# Substitutions in a nanobody against oig-4

The binder covers a face of strands and adjoining loops, beside a helical stretch, on the immunoglobulin domain-containing protein oig-4 from Protostomia. It is a nanobody with three binding loops, CDR1 to CDR3. All structures and effects here are computed rather than measured, with each effect judged by comparing modelled interfaces.

Target: MSFRLWGRCIFFFCFLLEAIDSRGGRRGGKGKGKSNLQFAQVAEFSLVQTVLSDNRSAQIITGSHFSQTYRLGYKLLIICKARGDPRPTIKWYKEGAEIQPKASIHYYEKPIENDTIWSKLEVDPATMGDQGVYACVANNPHGVMAKNFKAEYTY

Starting binder: QVQLQESGGGLVQAGGSLRLSCAASERTFSIYGMGWFRQGPGKEREFAAAIFRYGGITYYADSVKGRFTISRDNDKNTVYLQMNSLKPDDTAVYYCAANTLGSLNKGLRPERFDYWGQGTQVTVSS

Co-folded model of the target and the binder:
Amino acid sequence: MSFRLWGRCIFFFCFLLEAIDSRGGRRGGKGKGKSNLQFAQVAEFSLVQTVLSDNRSAQIITGSHFSQTYRLGYKLLIICKARGDPRPTIKWYKEGAEIQPKASIHYYEKPIENDTIWSKLEVDPATMGDQGVYACVANNPHGVMAKNFKAEYTY
Amino acid sequence: QVQLQESGGGLVQAGGSLRLSCAASERTFSIYGMGWFRQGPGKEREFAAAIFRYGGITYYADSVKGRFTISRDNDKNTVYLQMNSLKPDDTAVYYCAANTLGSLNKGLRPERFDYWGQGTQVTVSS
Repeated sequence: MSFRLWGRCIFFFCFLLEAIDSRGGRRGGKGKGKSNLQFAQVAEFSLVQTVLSDNRSAQIITGSHFSQTYRLGYKLLIICKARGDPRPTIKWYKEGAEIQPKASIHYYEKPIENDTIWSKLEVDPATMGDQGVYACVANNPHGVMAKNFKAEYTY
Repeated sequence: QVQLQESGGGLVQAGGSLRLSCAASERTFSIYGMGWFRQGPGKEREFAAAIFRYGGITYYADSVKGRFTISRDNDKNTVYLQMNSLKPDDTAVYYCAANTLGSLNKGLRPERFDYWGQGTQVTVSS
């Protein structure tokens, strides 16, 4: 196993946490390295710099669980939270198509800090036709990321 | 397995236009992010353009931005690269590629793509 490499989104994600970059990671110039990273003590400066440069891309940092079970007549709620520089936008899709506004469908969003957006898709009341695969898509000039959710009613 | 086949390459004068097509054999084409890469003589394969699986979202290398347009037709399992204002430096073998990653950004590296076509030659004469 290893340490990873590119496609190492994992690796890059791990730090993130983090990440120091938010503040100045802009384009870390040369070296990217930040060899004092606690968990890895990564000695390769260029590796750390690549992670920092990827942090501007829109990324979904939290979201609802993949499996979303709802009761007929009650609410279906799905949440995504994304971060990026500039702050991403979020759009919601069902079965590949962008979801259009309807009486039972509500969108809520909240900008958080200067780089993060929280978004909730609410279907109220939810019916049998609301089953299917949903996605939230976070997008900014530097990248795009999607997370999928499978909604099913319970009998 | 998806199989990719490019077409539309050829010889064109500088300033001209050319449209590349990439047909996919897999009916689940809509689940892939698609990209075009190119490799000039003596150079490494480099990213040119990509299109995300949702929303028609696209990314371009700085060297082609404003001149090239990537698009896709999921009903025909085909991705296109419209190349305008071509320059001799655009001479390369162009490769179509597909991945299943849930994200795209500028500067995608070839290692992030799972499936590749055989390539089509584009030659731009001065």

Numbering runs sequentially along each chain, without an antibody scheme. Each mutant is made from, and compared with, the best design so far.

## Ser103 to Met, Asn105 to Tyr

In CDR3, Ser103 rests against target Met145, while Asn105 grazes target Asp54, Ser57, His142 and Gly143. Is complex formation favoured or disfavoured by these substitutions?

Prediction: Neither; formation is essentially unaffected, and the starting design stays.

The binder shifts, both new side chains reach target Thr50, and Met103 still meets target Met145. The added contact brings no evident benefit.

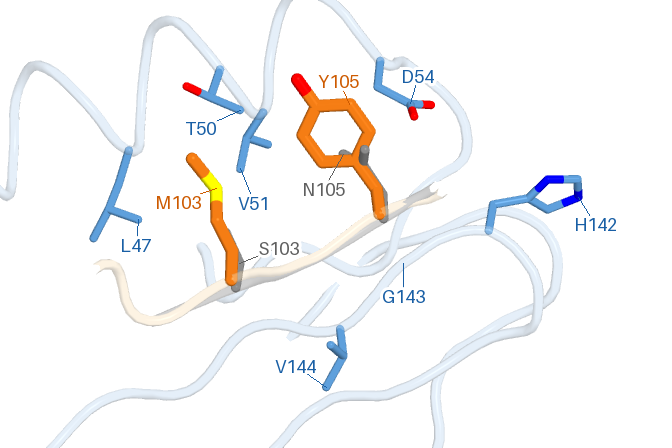
Ser103 to Met and Asn105 to Tyr near target Thr50, Asp54 and His142, with the old binder laid onto the new pose (old side chains gray, new orange, target residues blue). Here and below, any dashes link polar atoms that lie close in one sampled model; the description keeps to bonds found in a majority of the models.

## Gly33 to Ala

Gly33, in CDR1, has no lasting contact with the target. Would you expect alanine here to destabilise the complex?

Prediction: No, the complex is likely stabilised, and greatly. Ala33 is carried forward.

The pose shifts, but Ala33 makes no lasting contact either. Alanine restricts backbone freedom, so it may steady the loops indirectly.

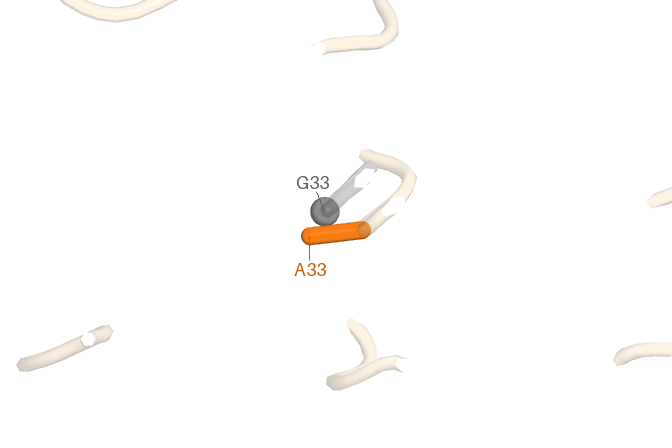
Gly33 to Ala, with no target residue close enough to draw.

## Phe52 to Ile, Tyr54 to His, Ile57 to Phe, Tyr59 to Phe

In CDR2, Phe52 covers target Val137, Val144 and Ala146. Tyr54 lies across target Tyr93, Gly96, Ala135, Val137 and Ala146, and hydrogen-bonds to Asn148. Ile57 meets target Asn139 and Val144, and Tyr59 hydrogen-bonds to target Asn139 and nearby backbone. Would this mutant hurt the binder's grip?

Prediction: Yes, it would weaken binding greatly, and it is discarded.

In a shifted pose, Ile52 touches only target Val144. His54 keeps its bond to target Asn148 but covers less surface, and Phe59 loses the hydrogen bonds. Phe57 gains target Val137, apparently too little to offset these losses.

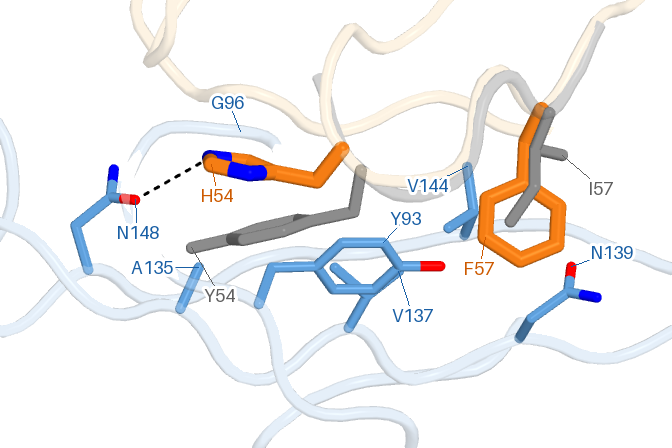
Tyr54 to His and Ile57 to Phe near target Tyr93, Val137 and Asn148, with the old binder laid onto the new pose.

## Tyr54 to Ser, Tyr59 to His, Gly102 to Trp

Both tyrosines pack and hydrogen-bond against the target, while Gly102 in CDR3 pairs its backbone with target Ala146. Is this mutant better, worse or the same for binding?

Prediction: Much worse, so it is set aside.

No reliable pose emerges. Serine may leave the hydrophobic patch bare, or tryptophan may crowd the backbone pairing, but the effects cannot be separated.

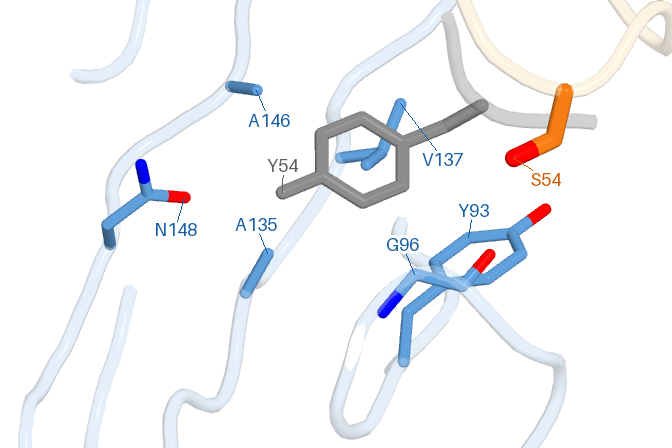
Tyr54 to Ser near target Tyr93, Val137 and Asn148, with the mutant laid onto the earlier pose.

## Phe29 to Leu, Asn105 to Arg, Lys106 to Arg, Arg109 to Thr

Phe29 in CDR1 and Arg109 in CDR3 have no persistent target contacts. Asn105 brushes target Ser57, His142 and Gly143, and Lys106 brushes target Pro141 and His142. Would this mutant lose grip?

Prediction: Yes, its grip would loosen sharply. Nothing is kept.

The binder shifts, Arg105 forms a salt bridge with target Asp54, and Arg106 pairs its backbone with target His142. Leu29 and Thr109 stay clear. These contacts do not explain the loss.

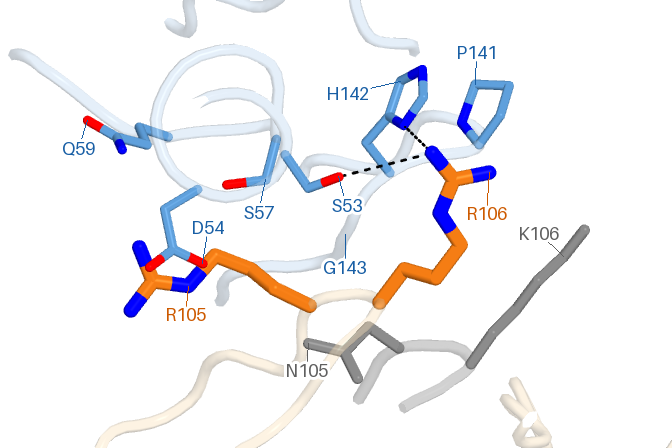
Asn105 to Arg and Lys106 to Arg near target Asp54, Ser57 and His142.

## Tyr54 to Ile, Leu104 to Tyr, Asn105 to Ala

Tyr54 spans the patch around target Val137, Leu104 packs and pairs its backbone with target Val144, and Asn105 makes only glancing contact. Do these substitutions raise binding?

Prediction: They don't; they lower it greatly and are dropped.

The model cannot place this mutant confidently. Isoleucine lacks tyrosine's flat ring and hydroxyl, one possible cause alongside the CDR3 changes.

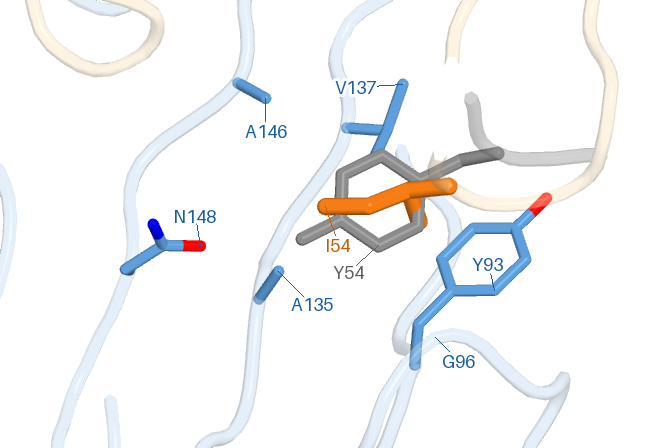
Tyr54 to Ile near target Tyr93, Val137 and Asn148.

## Gly55 to His, Asn105 to Asp

Gly55 in CDR2 grazes target Tyr93, and Asn105 sits lightly against target Ser57, His142 and Gly143. Is complex formation favoured or disfavoured by this pair?

Prediction: Strongly disfavoured. The best design so far stands.

In a shifted pose, His55 meets target Lys91 and hydrogen-bonds to Tyr93. Binder Phe29 and Tyr32 gain contacts with target Glu95 and Asn148, respectively. However, Asp105 lies near target Asp54, where like charges may repel, and losing glycine may strain CDR2.

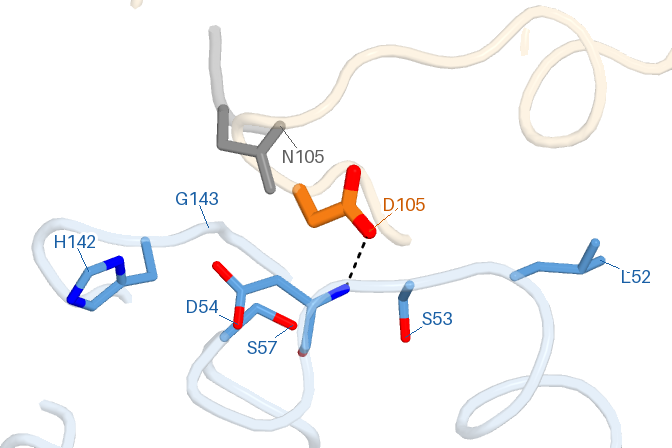
Asn105 to Asp near target Asp54, Ser57 and His142, with the old binder laid onto the new pose.

## Ser103 to Arg, Asn105 to Leu, Lys106 to Arg

Ser103 touches target Met145, while Asn105 and Lys106 skim the loop around target His142. Would you expect these substitutions to destabilise the complex?

Prediction: No, the complex is likely stabilised. All three are carried forward.

The pose shifts. Arg103 hydrogen-bonds to target Ser57 and the backbone of Asp54, Ser57 and Ala58, and lies along Gln59 and Met145. Leu105 rests on target Asp54, and Arg106 bonds to the backbone of target Pro141 and His142. Arginine's reach and hydrogen-bond donors plausibly suit these backbone oxygens, though no single substitution can be credited.

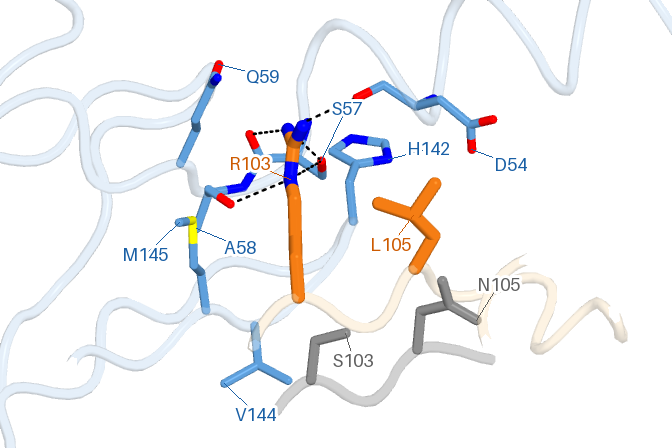
Ser103 to Arg and Asn105 to Leu near target Asp54, Ser57, Gln59 and Met145.

## Gly107 to Ala, Leu108 to Ile

Neither CDR3 residue has a steady target contact. Would this mutant hurt the binder's grip?

Prediction: No, it would improve it. Both substitutions are kept.

Ala107 just reaches target Thr50 and Asp54, and Ile108 stays clear. With so little new contact, a better-shaped loop is a possible explanation.

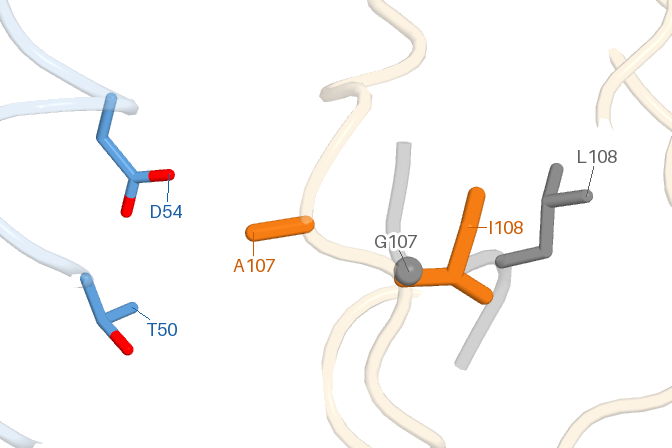
Gly107 to Ala and Leu108 to Ile near target Thr50 and Asp54.

## Tyr54 to Arg, Leu104 to Gly, Arg109 to Gln

Tyr54 covers its hydrophobic patch, and Leu104 pairs with the backbone of target Val144. Arg109 now touches target Thr50 and forms a salt bridge with target Asp54. Is this mutant better, worse or the same for binding?

Prediction: Far worse, and it is discarded.

No dependable pose results. Charge on the hydrophobic patch, a floppier CDR3 and removal of the salt bridge could each contribute.

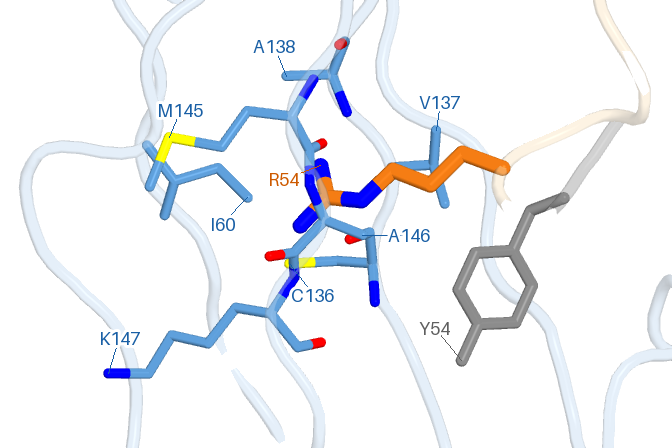
Tyr54 to Arg near target Val137, Met145 and Ala146, with the mutant laid onto the earlier pose.

## Phe52 to Leu

Phe52 now lies over target Val137, Val144, Met145 and Ala146. With leucine here, would the binder lose grip?

Prediction: Yes, its grip would loosen drastically. Phe52 stays.

This lone substitution leaves the pose uncertain. Leucine is also hydrophobic, so the site probably needs the ring's breadth and shape.

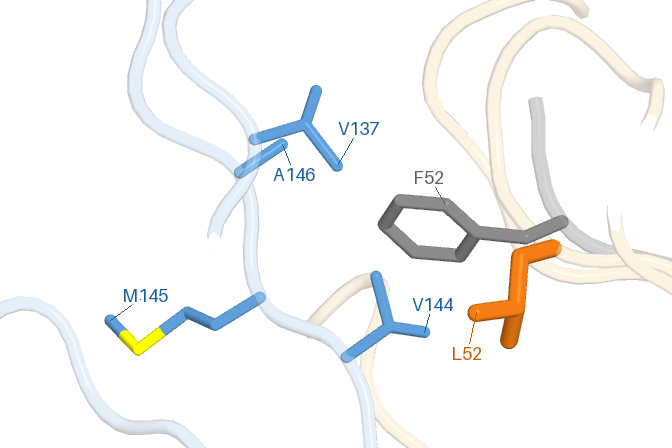
Phe52 to Leu near target Val137, Val144, Met145 and Ala146, with the mutant laid onto the earlier pose.

## Phe52 to Val, Tyr59 to Glu

Phe52 covers the same patch, while Tyr59 now only brushes target Gly143 and Val144. Does this pair raise binding?

Prediction: It doesn't; it lowers it greatly and is dropped.

The model finds no convincing pose. Valine probably underfills the site, and glutamate may add an unwelcome charge beside target Val144.

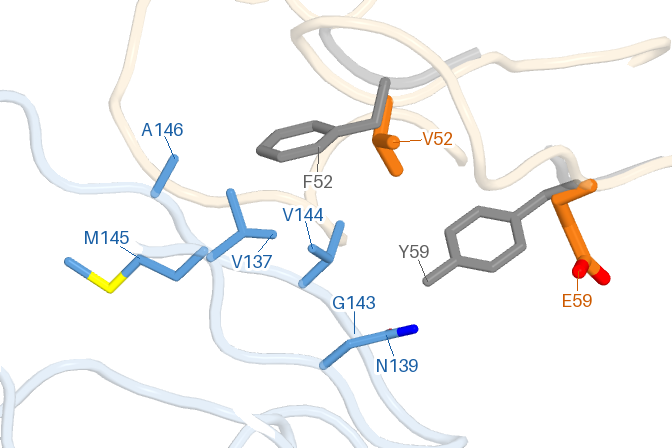
Phe52 to Val and Tyr59 to Glu near target Val137, Gly143 and Val144, with the mutant laid onto the earlier pose.

## Leu101 to Ser, Pro110 to Glu

Both CDR3 residues lack sustained target contact. Is complex formation favoured or disfavoured by these substitutions?

Prediction: Neither; formation is about the same, and the pair is not adopted.

The new residues also stay clear, which may explain the tolerance. Binder Arg103 picks up a hydrogen bond to the backbone of target Asp54, without evident benefit.

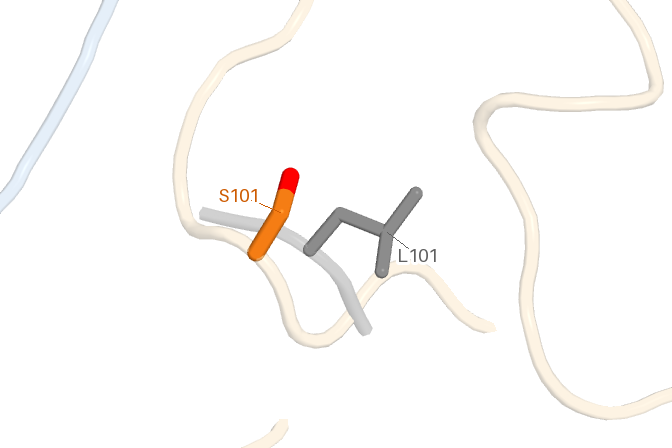
Leu101 to Ser, with no target residue close enough to draw.

## Arg53 to Thr, Leu101 to Ser, Pro110 to Glu, Arg112 to Gln

Arg53 in CDR2, Leu101 and Pro110 make no lasting target contact. Arg112 in CDR3 forms a salt bridge with target Asp54. Would you expect this mutant to destabilise the complex?

Prediction: No, the complex is likely stabilised. All four substitutions are carried forward.

None of the new residues holds a target contact, so that salt bridge disappears. Binder Tyr59 settles onto target Val144, while binder Phe29 and Tyr32 lose contacts. Since Ser101 and Glu110 were neutral together, the gain probably involves replacing one or both arginines, though the contacts do not show why.

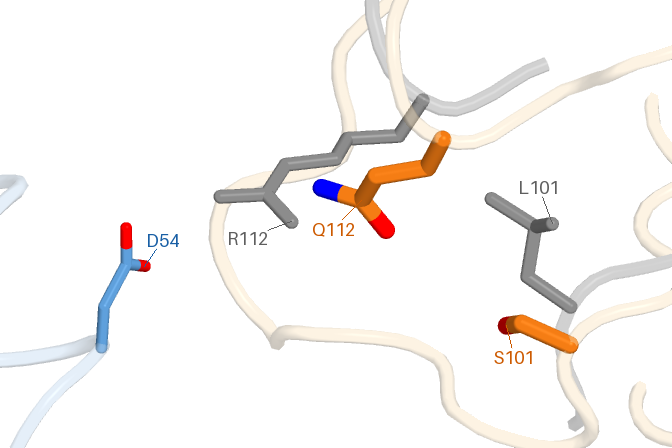
Arg112 to Gln and Leu101 to Ser, with target Asp54 drawn.

## Phe52 to Val, Gly102 to Pro

Phe52 spans target Val137, Val144, Met145 and Ala146, and Gly102 pairs with the backbone of target Ala146. Would this mutant hurt the binder's grip?

Prediction: Yes, it would weaken binding, and it is not kept.

Pro102 preserves the backbone bond, but Val52 reaches only target Val144. Binder Tyr59 loses that residue, while binder Tyr32 regains target Ala146 and Asn148. Reduced coverage at position 52 is a likely cause, though proline may contribute.

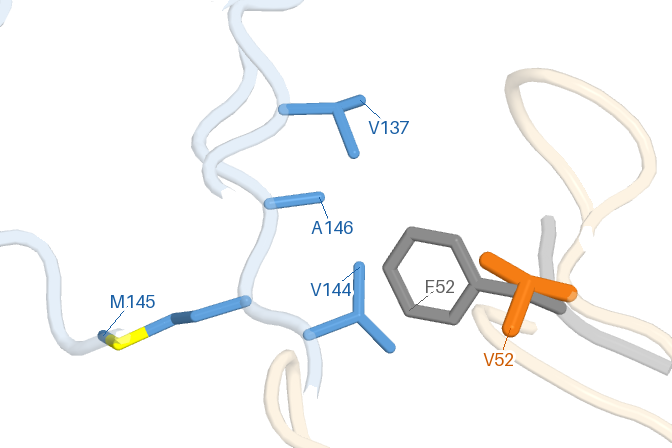
Phe52 to Val near target Val137, Val144, Met145 and Ala146.

## What the predictions favor

The best design overall carries Ala33, Thr53, Ser101, Arg103, Leu105, Arg106, Ala107, Ile108, Glu110 and Gln112. It is predicted to bind far better than the start, with a confidently modelled interface.

Final binder: QVQLQESGGGLVQAGGSLRLSCAASERTFSIYAMGWFRQGPGKEREFAAAIFTYGGITYYADSVKGRFTISRDNDKNTVYLQMNSLKPDDTAVYYCAANTSGRLLRAIREEQFDYWGQGTQVTVSS

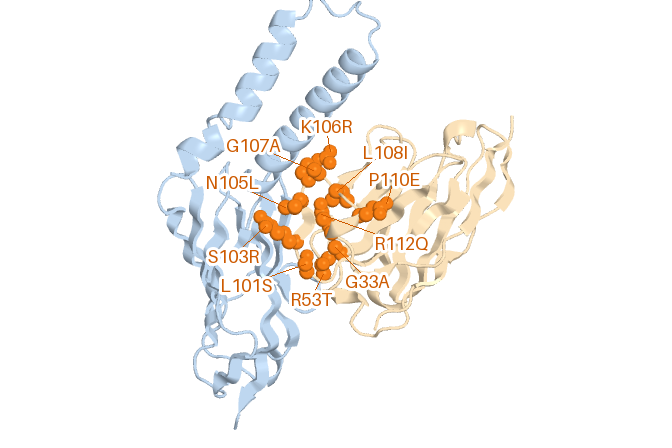
The final complex, with the target pale blue, the binder pale orange and side chains that differ from the start as orange spheres.

The predictions favor aromatic CDR2 side chains on the target's hydrophobic strands: Phe52 over target Val137 and Val144 to Ala146, Tyr54 reaching from target Tyr93 to Asn148, and Tyr59 against target Val144. Only Phe52 was tested alone.

In CDR3, they favor backbone pairing of Gly102, Leu104 and Arg106 with target Ala146, Val144 and His142, respectively. Around target Asp54 to Gln59, the preferred combination is a long hydrogen-bond donor at binder position 103, leucine at 105 and the Arg109 salt bridge. Away from direct contact, alanine is preferred to glycine at binder position 33.

The predictions argue against smaller aliphatic residues at binder position 52 and, less directly, against replacing Tyr54 or putting a charge at 105. Extra contacts or salt bridges alone are no assurance of better predicted binding.